Engineer: The target is a bacterial DUF1318 domain-containing protein, and the site mixes greasy helical side chains with charged and polar ones. How does a nanobody cover the first kind while giving the second suitable partners?

The target sequence: MHYRAHVALALAVSVYAVPVNAQTQEEQALSLLRASSAQSAIITFCGKHYAIDGTTALRISQTARDVATKVLGQEQANAAFKDELARRYAEVKEVGEQQWCADQREALSEGEVRIFKD

The starting nanobody: EVQLVESGGGVVQPGGSLRLSCAASGFTFNIVAMSWVRQAPGKGPEWVSSIFFFPPITLYADSVKGRFTISRDNSKNTLYLQMNSLRPEDTALYYCARDFSSYDDDYYNYSSQGTLVTVSS

Co-folded model of the target and the binder:
């Protein structure tokens, strides 16, 4: 007589709370460039799907780059923005324009700044 | 009209503290990144700190990091700079400024008279 024995797997996940060192100012400036690239992509792709405050989105994108540049310098900030923008364009290509824009609209729906007017 | 009015400067001893304020009017404060810039006698302007509005990120010059804290109160249209562990080299005229975009003619690098901070030993 043959049967399968179920082995109760003890939870062996040792959750190391690996201390994340405090973010450097470089890492914070890169975070602004991610925000900048997202706004730039919204301007590029989402106006045909939703009512967009393009003036505000452009201001956010440009201001975030300018602020990040104070920390990174012009050359590094431009290179990082270009890389982040390429990632955003790849996201749009992978999930499709309409879905990507819907995702951005949902992510921004509770913010103090309204980019999507509806 | 855009107005930026600084206050809170004064004379302090090394190691002392001051809190600067910048009252803003004439624009929509909560969608504008703000900065502190200082100018020591005989020198050009030096960026001190910026606070971005979304996401709310703060950045500092290396010379002040760990000693100065930038903050804002959007309900009062007011920008702050808490300055601790002051040194003689912090002596300068301090300005608040809207962060500048090359594509936005409604904003300047700075448009204020500043507030004088003197740290004397």
């Amino acid at each position: 007589m043959h049967y399968r024995a179920h082995v109760a797997l003890a939870l062996a996940v040792s959750v190391y709370a690996v201390p994340v060192n405090a973010q450097t100012q470089e890492e914070q400036a890169l975070s602004l460039l991610r925000a900048s690239s997202a706004q730039s992509a919204i301007i590029t792709f989402c106006g045909k799907h939703y009512a967009i405050d393009g003036t505000t989105a452009l201001r956010i994108s440009q201001t975030a780059r300018d602020v990040a540049t104070k920390v990174l310098g012009q050359e590094q900030a431009n290179a990082a923005f270009k890389d982040e923008l390429a990632r955003r364009y790849a996201e749009v290509k992978e999930v499709g324009e309409q879905q990507w824009c819907a995702d951005q609209r949902e992510a921004l729906s509770e913010g103090e700044v309204r980019i999507f007017k509806d | 009209e855009v107005q930026l009015v600084e206050s809170g400067g004064g004379v302090v001893q090394p190691g002392g503290s001051l809190r600067l304020s910048c009252a803003a009017s004439g624009f929509t404060f909560n969608i504008v990144a703000m900065s502190w810039v200082r100018q020591a006698p005989g020198k050009g302007p030096e960026w001190v700190s910026s606070i971005f509005f979304f996401p709310p990120i703060t950045l500092y010059a290396d010379s002040v990091k760990g000693r100065f804290t930038i903050s804002r109160d959007n309900s009062k249209n007011t920008l702050y700079l808490q300055m601790n562990s002051l040194r003689p080299e912090d002596t300068a005229l301090y300005y608040c400024a809207r962060d500048f975009s090359s594509y936005d003619d409604d904003y300047y690098n700075y448009s204020s008279q500043g507030t004088l901070v003197t740290v004397s030993s």

Analyst: We can compare each mutant with the working design, the best up to that point. Every structure and effect here is predicted, with no binding measurements involved. Numbering runs sequentially along each chain, without an antibody scheme.

Engineer: Binder Ser101 hydrogen-bonds to target Gln62, and binder Asp104 forms a salt bridge with target Arg59. How does Ser101Leu/Asp104Tyr alter predicted recognition?

Analyst: Recognition worsens in the prediction, and the mutant has no reliable pose. Leucine's side chain cannot hydrogen-bond and tyrosine lacks the negative charge, so either mutation could be responsible.

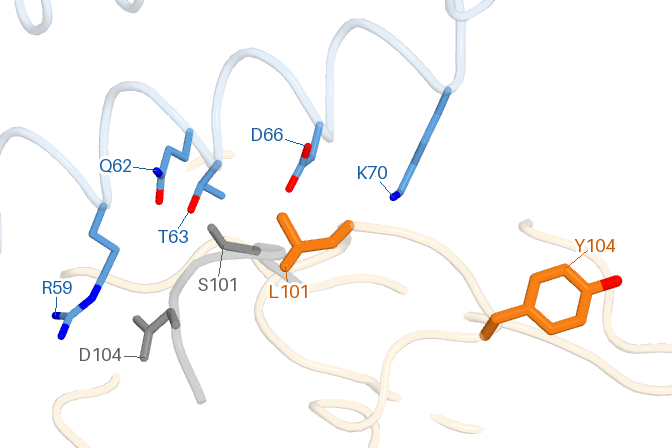
Ser101Leu/Asp104Tyr overlaid on the earlier pose, with old side chains gray, new ones orange, and target residues, including Arg59 and Gln62, blue. These views use one predicted model apiece and draw its polar contacts as dashes; only those that persist from model to model count as bonds in the text.

Engineer: Binder Tyr103 rests against target Gln62. Is binding expected to be better with Tyr103Phe?

Analyst: No, it is expected to be worse, and the binder's placement is uncertain. Only the hydroxyl is removed, which suggests that some polarity is useful here.

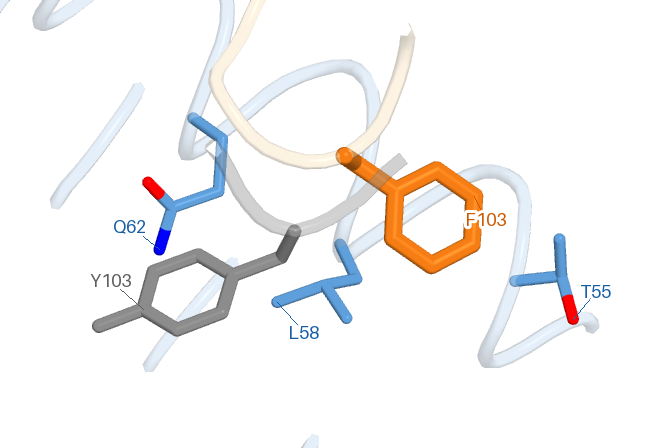
Tyr103Phe with target Thr55, Leu58 and Gln62.

Engineer: Binder Phe52 sits against the target's helical Leu32, Thr63, Ala64 and Val67. What's the predicted outcome of Phe52Leu?

Analyst: A large reduction in predicted binding, with no dependable pose. Leucine is still hydrophobic, but probably cannot cover this patch as a broad, flat ring does.

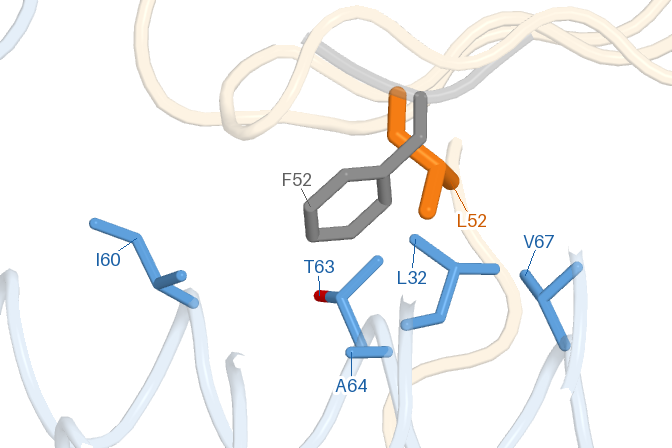
Phe52Leu with target Leu32, Ile60, Thr63, Ala64 and Val67.

Engineer: If Phe52Ile replaced that ring on the same patch, would you expect a stronger or weaker binder?

Analyst: Weaker, as modelled, though the drop is smaller than with leucine. No trustworthy pose explains that difference. Both results suggest that hydrophobicity alone cannot replace the ring's size and shape.

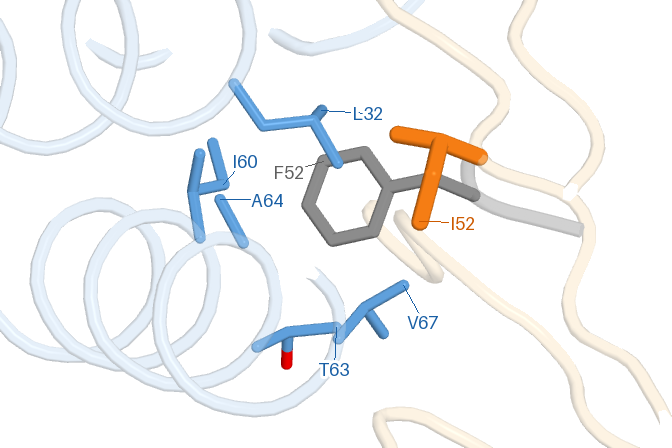
Phe52Ile among target Leu32, Ile60, Thr63, Ala64 and Val67.

Engineer: Binder Leu59 touches target Gln25, Val67 and Val71, while binder Ser101 has its hydrogen bond to target Gln62. Is Leu59Arg/Ser101Asn predicted to bind more tightly than the working design?

Analyst: No, far less tightly in the prediction, and the new contacts cannot be assigned. Burying a charge against valines is likely costly, although the asparagine may contribute too.

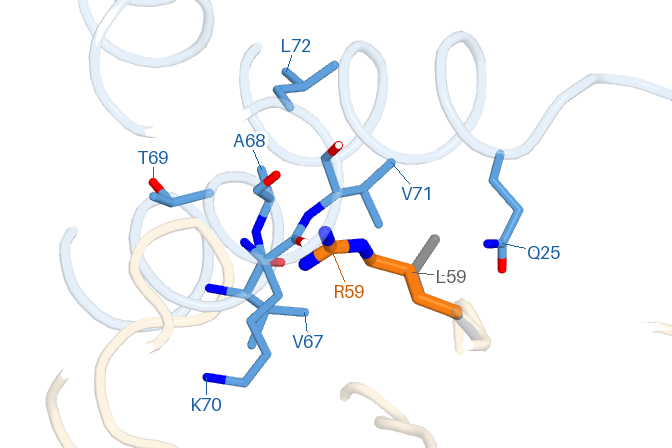
Leu59Arg overlaid on the earlier pose, near target Gln25, Val67 and Val71.

Engineer: Tyr103Gly removes the binder ring that leans on target Gln62. Tell me plainly whether it helps or harms.

Analyst: It harms predicted binding and leaves the pose unresolved. Glycine gives up the whole side chain, hydroxyl included, and may also loosen the loop.

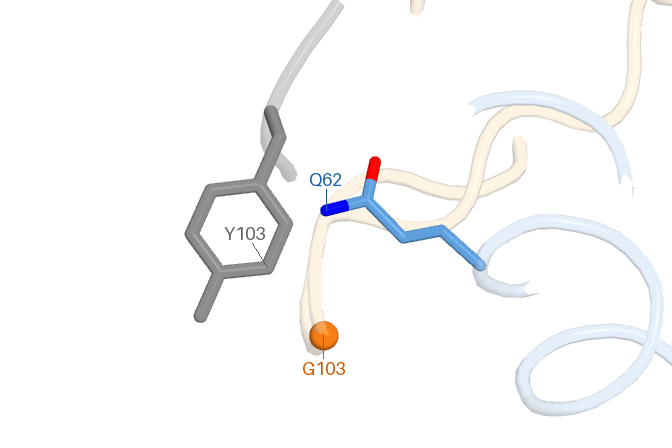
Tyr103Gly overlaid on the earlier pose beside target Gln62.

Engineer: Binder Phe100 only grazes target Asp66. How does Phe100Asn alter modelled recognition?

Analyst: Modelled recognition worsens, with no convincing placement. So faint a contact doesn't explain the loss, though the ring might support the shape of its own loop.

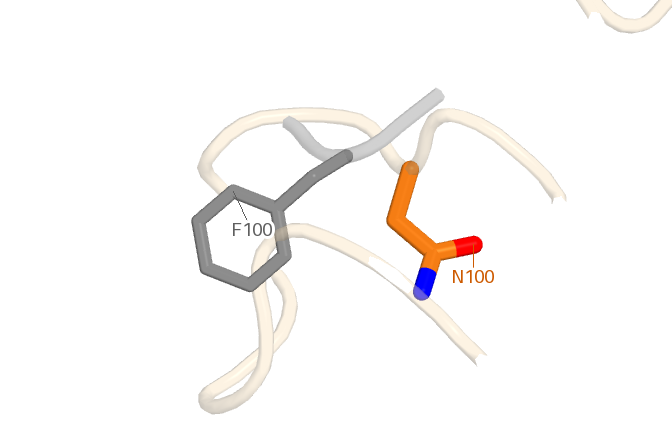
Phe100Asn, with no target residue close enough to draw.

Engineer: Binder Asp99 makes a salt bridge with target Lys70. Is predicted binding better with Asp99Tyr?

Analyst: No, it is predicted to be far worse, and no reliable pose emerges. A bulky neutral ring cannot replace the charge pairing, and it may crowd the target's helix.

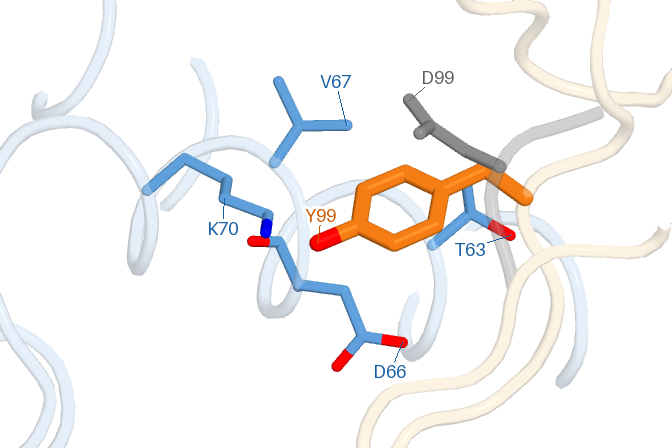
Asp99Tyr with target Thr63, Asp66, Val67 and Lys70.

Engineer: What's the computed outcome of Leu59Ser/Ser101Thr? The binder's leucine lies against target Gln25, Val67 and Val71, and its serine bonds to target Gln62.

Analyst: A large reduction in computed binding, with the contacts uncertain. Threonine keeps a hydroxyl, whereas serine gives up most of leucine's nonpolar surface. I suspect position 59, but neither mutation is isolated.

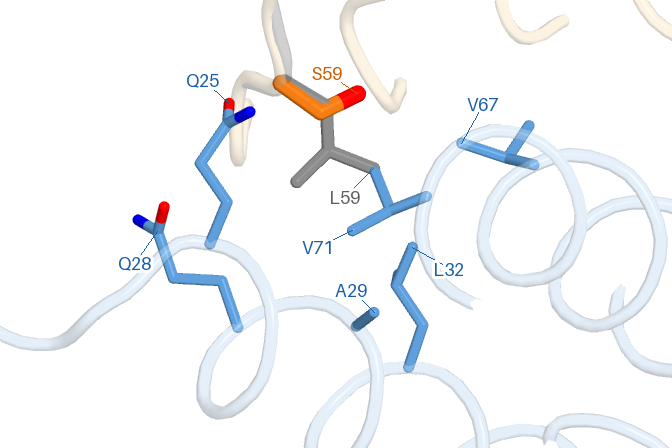
Leu59Ser overlaid on the earlier pose, near target Gln25, Ala29, Val67 and Val71.

Engineer: Binder Phe29, in the first binding loop, has no persistent target contact. Would you expect Phe29Asp to give a stronger or weaker binder?

Analyst: Stronger, by prediction, so it enters the working design. Asp29 has no persistent contact at this stage either. Elsewhere, binder Val32 meets target Ile60 and binder Arg72 gains a salt bridge to target Glu112, while binder Phe53 loses its packing against target Val113. The benefit may be indirect, through the way the loop settles.

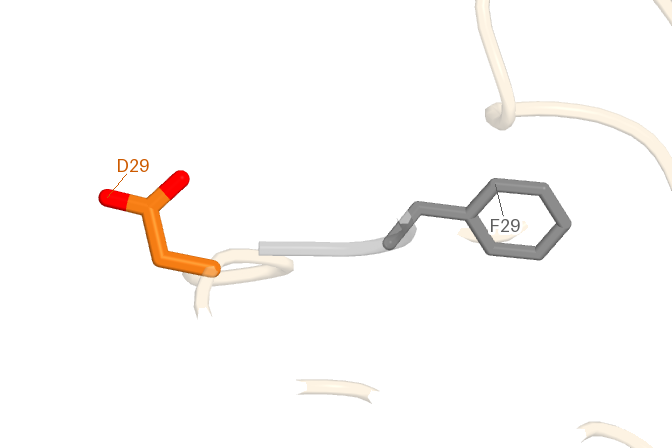
Phe29Asp, with the old binder overlaid on the new pose and no target residue close enough to draw.

Engineer: Binder Arg98 now lies near the like-charged target Arg59, and binder Ser101 just brushes target Asp66. Is Arg98Ala/Ser101Gln modelled to bind more tightly than the working design?

Analyst: No, much less tightly, as modelled. Binder Ala98 makes no lasting contact, while Gln101 lies against target Thr56 and Arg114 and hydrogen-bonds to the latter's backbone. The pose shifts, bringing binder Pro55 onto target Val15 and binder Leu59 onto target Gln28 and Ala29. However, binder Asp99 loses the salt bridge it now has with target Arg59 in the working design. That loss may outweigh the gains, though neither mutation can be blamed alone.

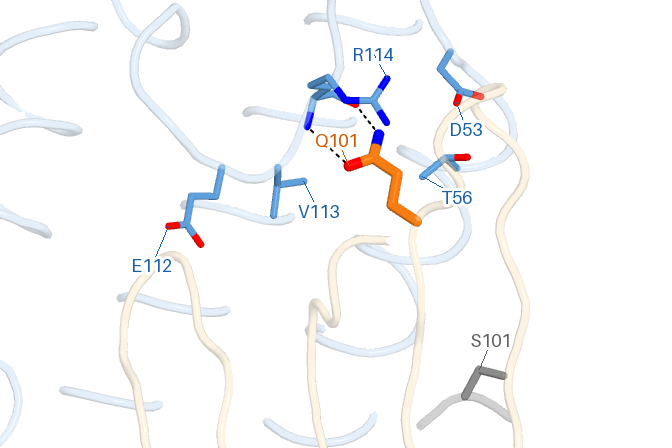
Ser101Gln, with the old binder overlaid on the new pose, near target Asp53, Thr56 and Arg114.

Engineer: Binder Thr58 skims target Gln25 and Gln28. Plainly, does Thr58Asn help or harm?

Analyst: Neither, really: predicted binding is about the same, and the mutation isn't kept. Asparagine skims the same glutamines, suggesting a tolerant polar edge. Binder Lys76 gains contact with target Glu112, and binder Phe100 with target Val67, without evident benefit.

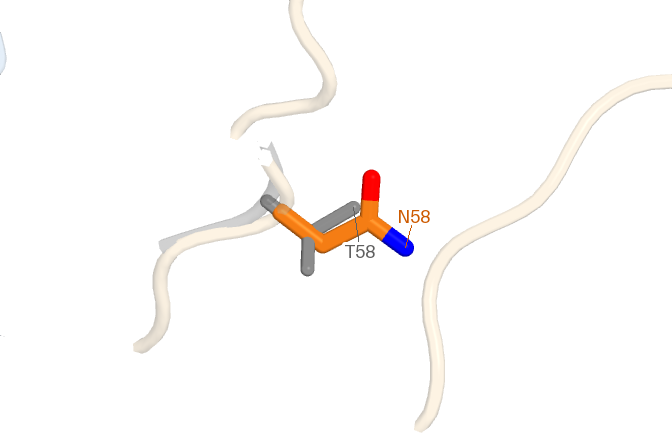
Thr58Asn, with no target residue within drawing range.

Engineer: Binder Ile31 lightly touches target Val113, and binder Thr58 still skims those glutamines. How does Ile31Lys/Thr58Ser alter predicted recognition?

Analyst: Predicted recognition improves, and both mutations are carried forward. The new side chains keep the same marginal contacts, while binder Phe100 settles against target Val67. That contact also appears with Thr58Asn, so it doesn't explain the gain by itself, and neither mutation can take individual credit.

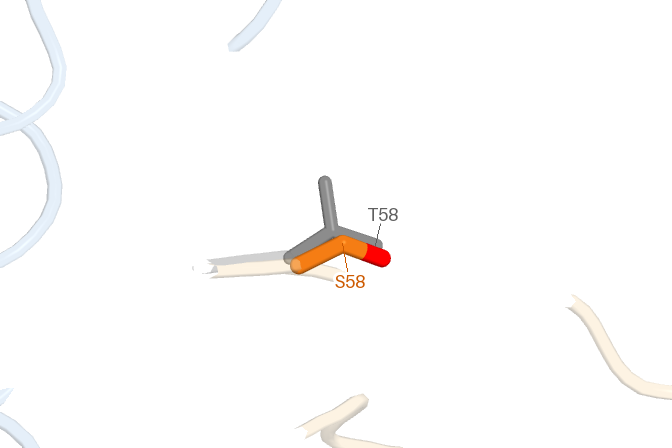
Thr58Ser, with no target residue near enough to show.

Engineer: Binder Phe53 now makes only glancing contact with target Glu112. Is binding expected to be better with Phe53Trp?

Analyst: Yes, better in the prediction, and it joins the working design. Trp53 itself only brushes target Glu112 and Val113. But binder Phe54, Pro55 and Leu59 gain packing against target Ile60, Ala35 and Ala29, respectively. The larger ring may help seat its neighbours on the helices.

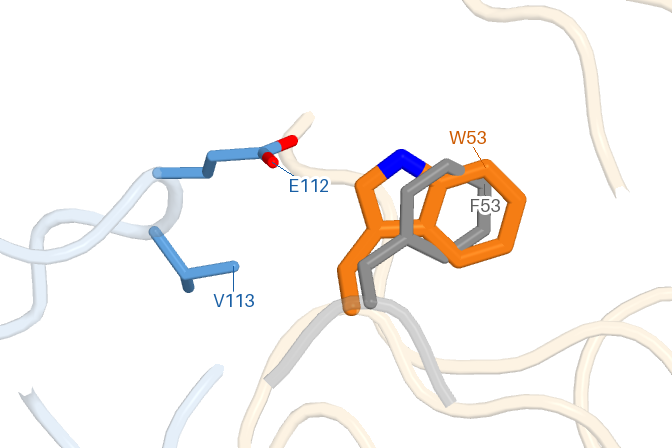
Phe53Trp beside target Glu112 and Val113.

Engineer: Binder Ser50 sits against target Val67. What's the modelled outcome of Ser50Phe?

Analyst: A large reduction in modelled binding. The ring reaches target Leu32, Thr63 and Val67, and binder Val32, Phe52 and Asp99 gain contacts with target Val113, Ile60 and Arg59, respectively. Yet binder Asn30 loses its hydrogen bonds to target Asp53 and Thr56, along with its packing against that threonine. Extra bulk here probably disturbs the fit, pulling polar partners apart elsewhere.

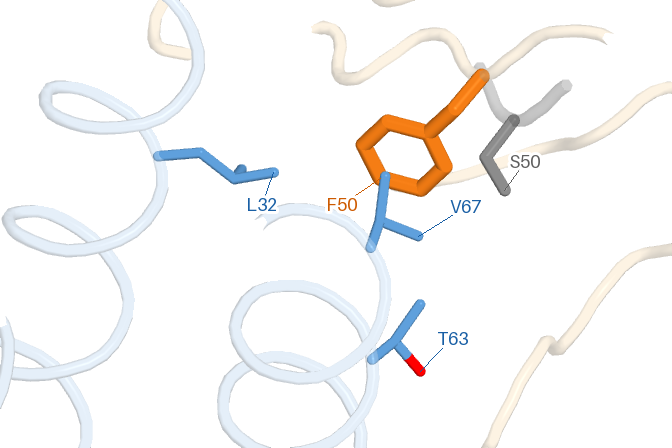
Ser50Phe with target Leu32, Thr63 and Val67.

Engineer: Binder Pro55 rests on target Leu32 and Ala35. With Pro55Tyr, would you predict a stronger or weaker binder?

Analyst: Neither; it is predicted to be comparable, so proline stays. Tyrosine keeps those contacts and adds target Ser31, while binder Phe52 loses touch with target Ala64. The gain and loss may cancel.

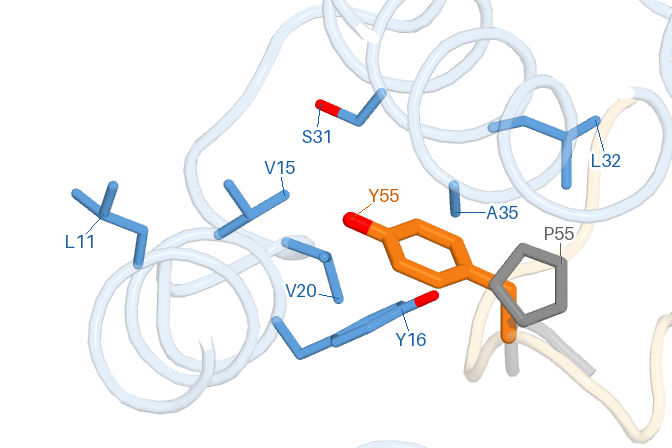
Pro55Tyr with target residues including Ser31, Leu32 and Ala35.

Engineer: Binder Tyr103 now only grazes target Asp66 and Gln74. Is Tyr103Lys expected to bind more tightly than the working design?

Analyst: No, about as tightly by prediction, and tyrosine is retained. Lysine finds no consistent partner. Unlike phenylalanine and glycine, it has a polar tip, which may suffice. But those mutations belong to the starting design, and the position may simply matter less now.

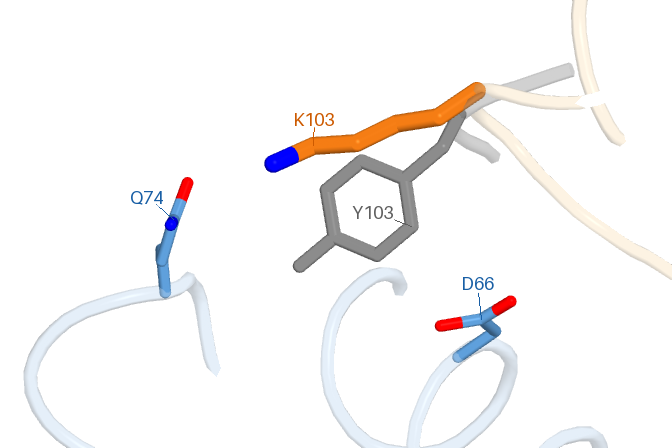
Tyr103Lys with target Asp66 and Gln74.

Engineer: Which design comes out best overall?

Analyst: The one carrying Phe29Asp/Ile31Lys/Phe53Trp/Thr58Ser. It is predicted to bind far better than the start, with a confidently modelled interface.

Its sequence: EVQLVESGGGVVQPGGSLRLSCAASGFTDNKVAMSWVRQAPGKGPEWVSSIFWFPPISLYADSVKGRFTISRDNSKNTLYLQMNSLRPEDTALYYCARDFSSYDDDYYNYSSQGTLVTVSS

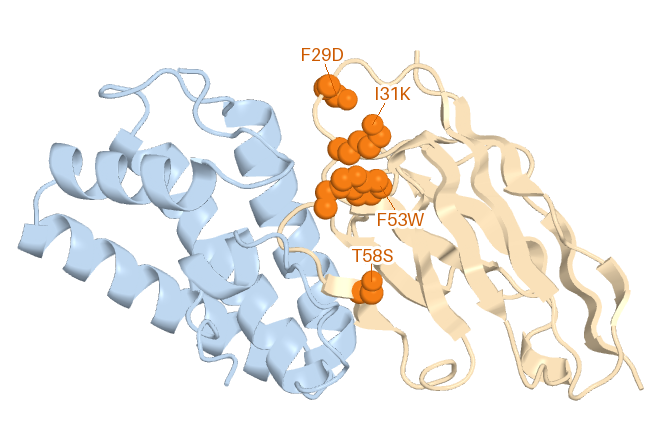
The whole final complex, with the target pale blue, the binder pale orange, and side chains that differ from the start as orange spheres.

Engineer: So what does this target want from a binder?

Analyst: The predictions favor a hydrophobic centre: an aromatic ring at binder position 52 over target Leu32, Thr63, Ala64 and Val67, and probably a nonpolar side chain at binder position 59 against target Val67 and Val71. Binder Trp47, Phe54, Pro55 and Phe100 extend that cover, while position 50 appears to need something small, and tryptophan is preferred to phenylalanine at 53.

Around that centre, they favor matched polar partners. In the final model, binder Asp29 and Asp99 both pair with target Arg59, binder Asn30 hydrogen-bonds to target Asp53 and Thr56, and binder Arg72 and Asn74 engage target Glu112.

Binder positions 55 and 58 tolerate some change, as does 103 in the final setting. The predictions argue against removing the binder's rings at 52 or 100, trading Asp99 for a neutral ring, or adding bulk at 50. Less certainly, because the evidence comes from paired mutations, they also discourage making position 59 polar or removing Arg98 merely because it sits near a like charge.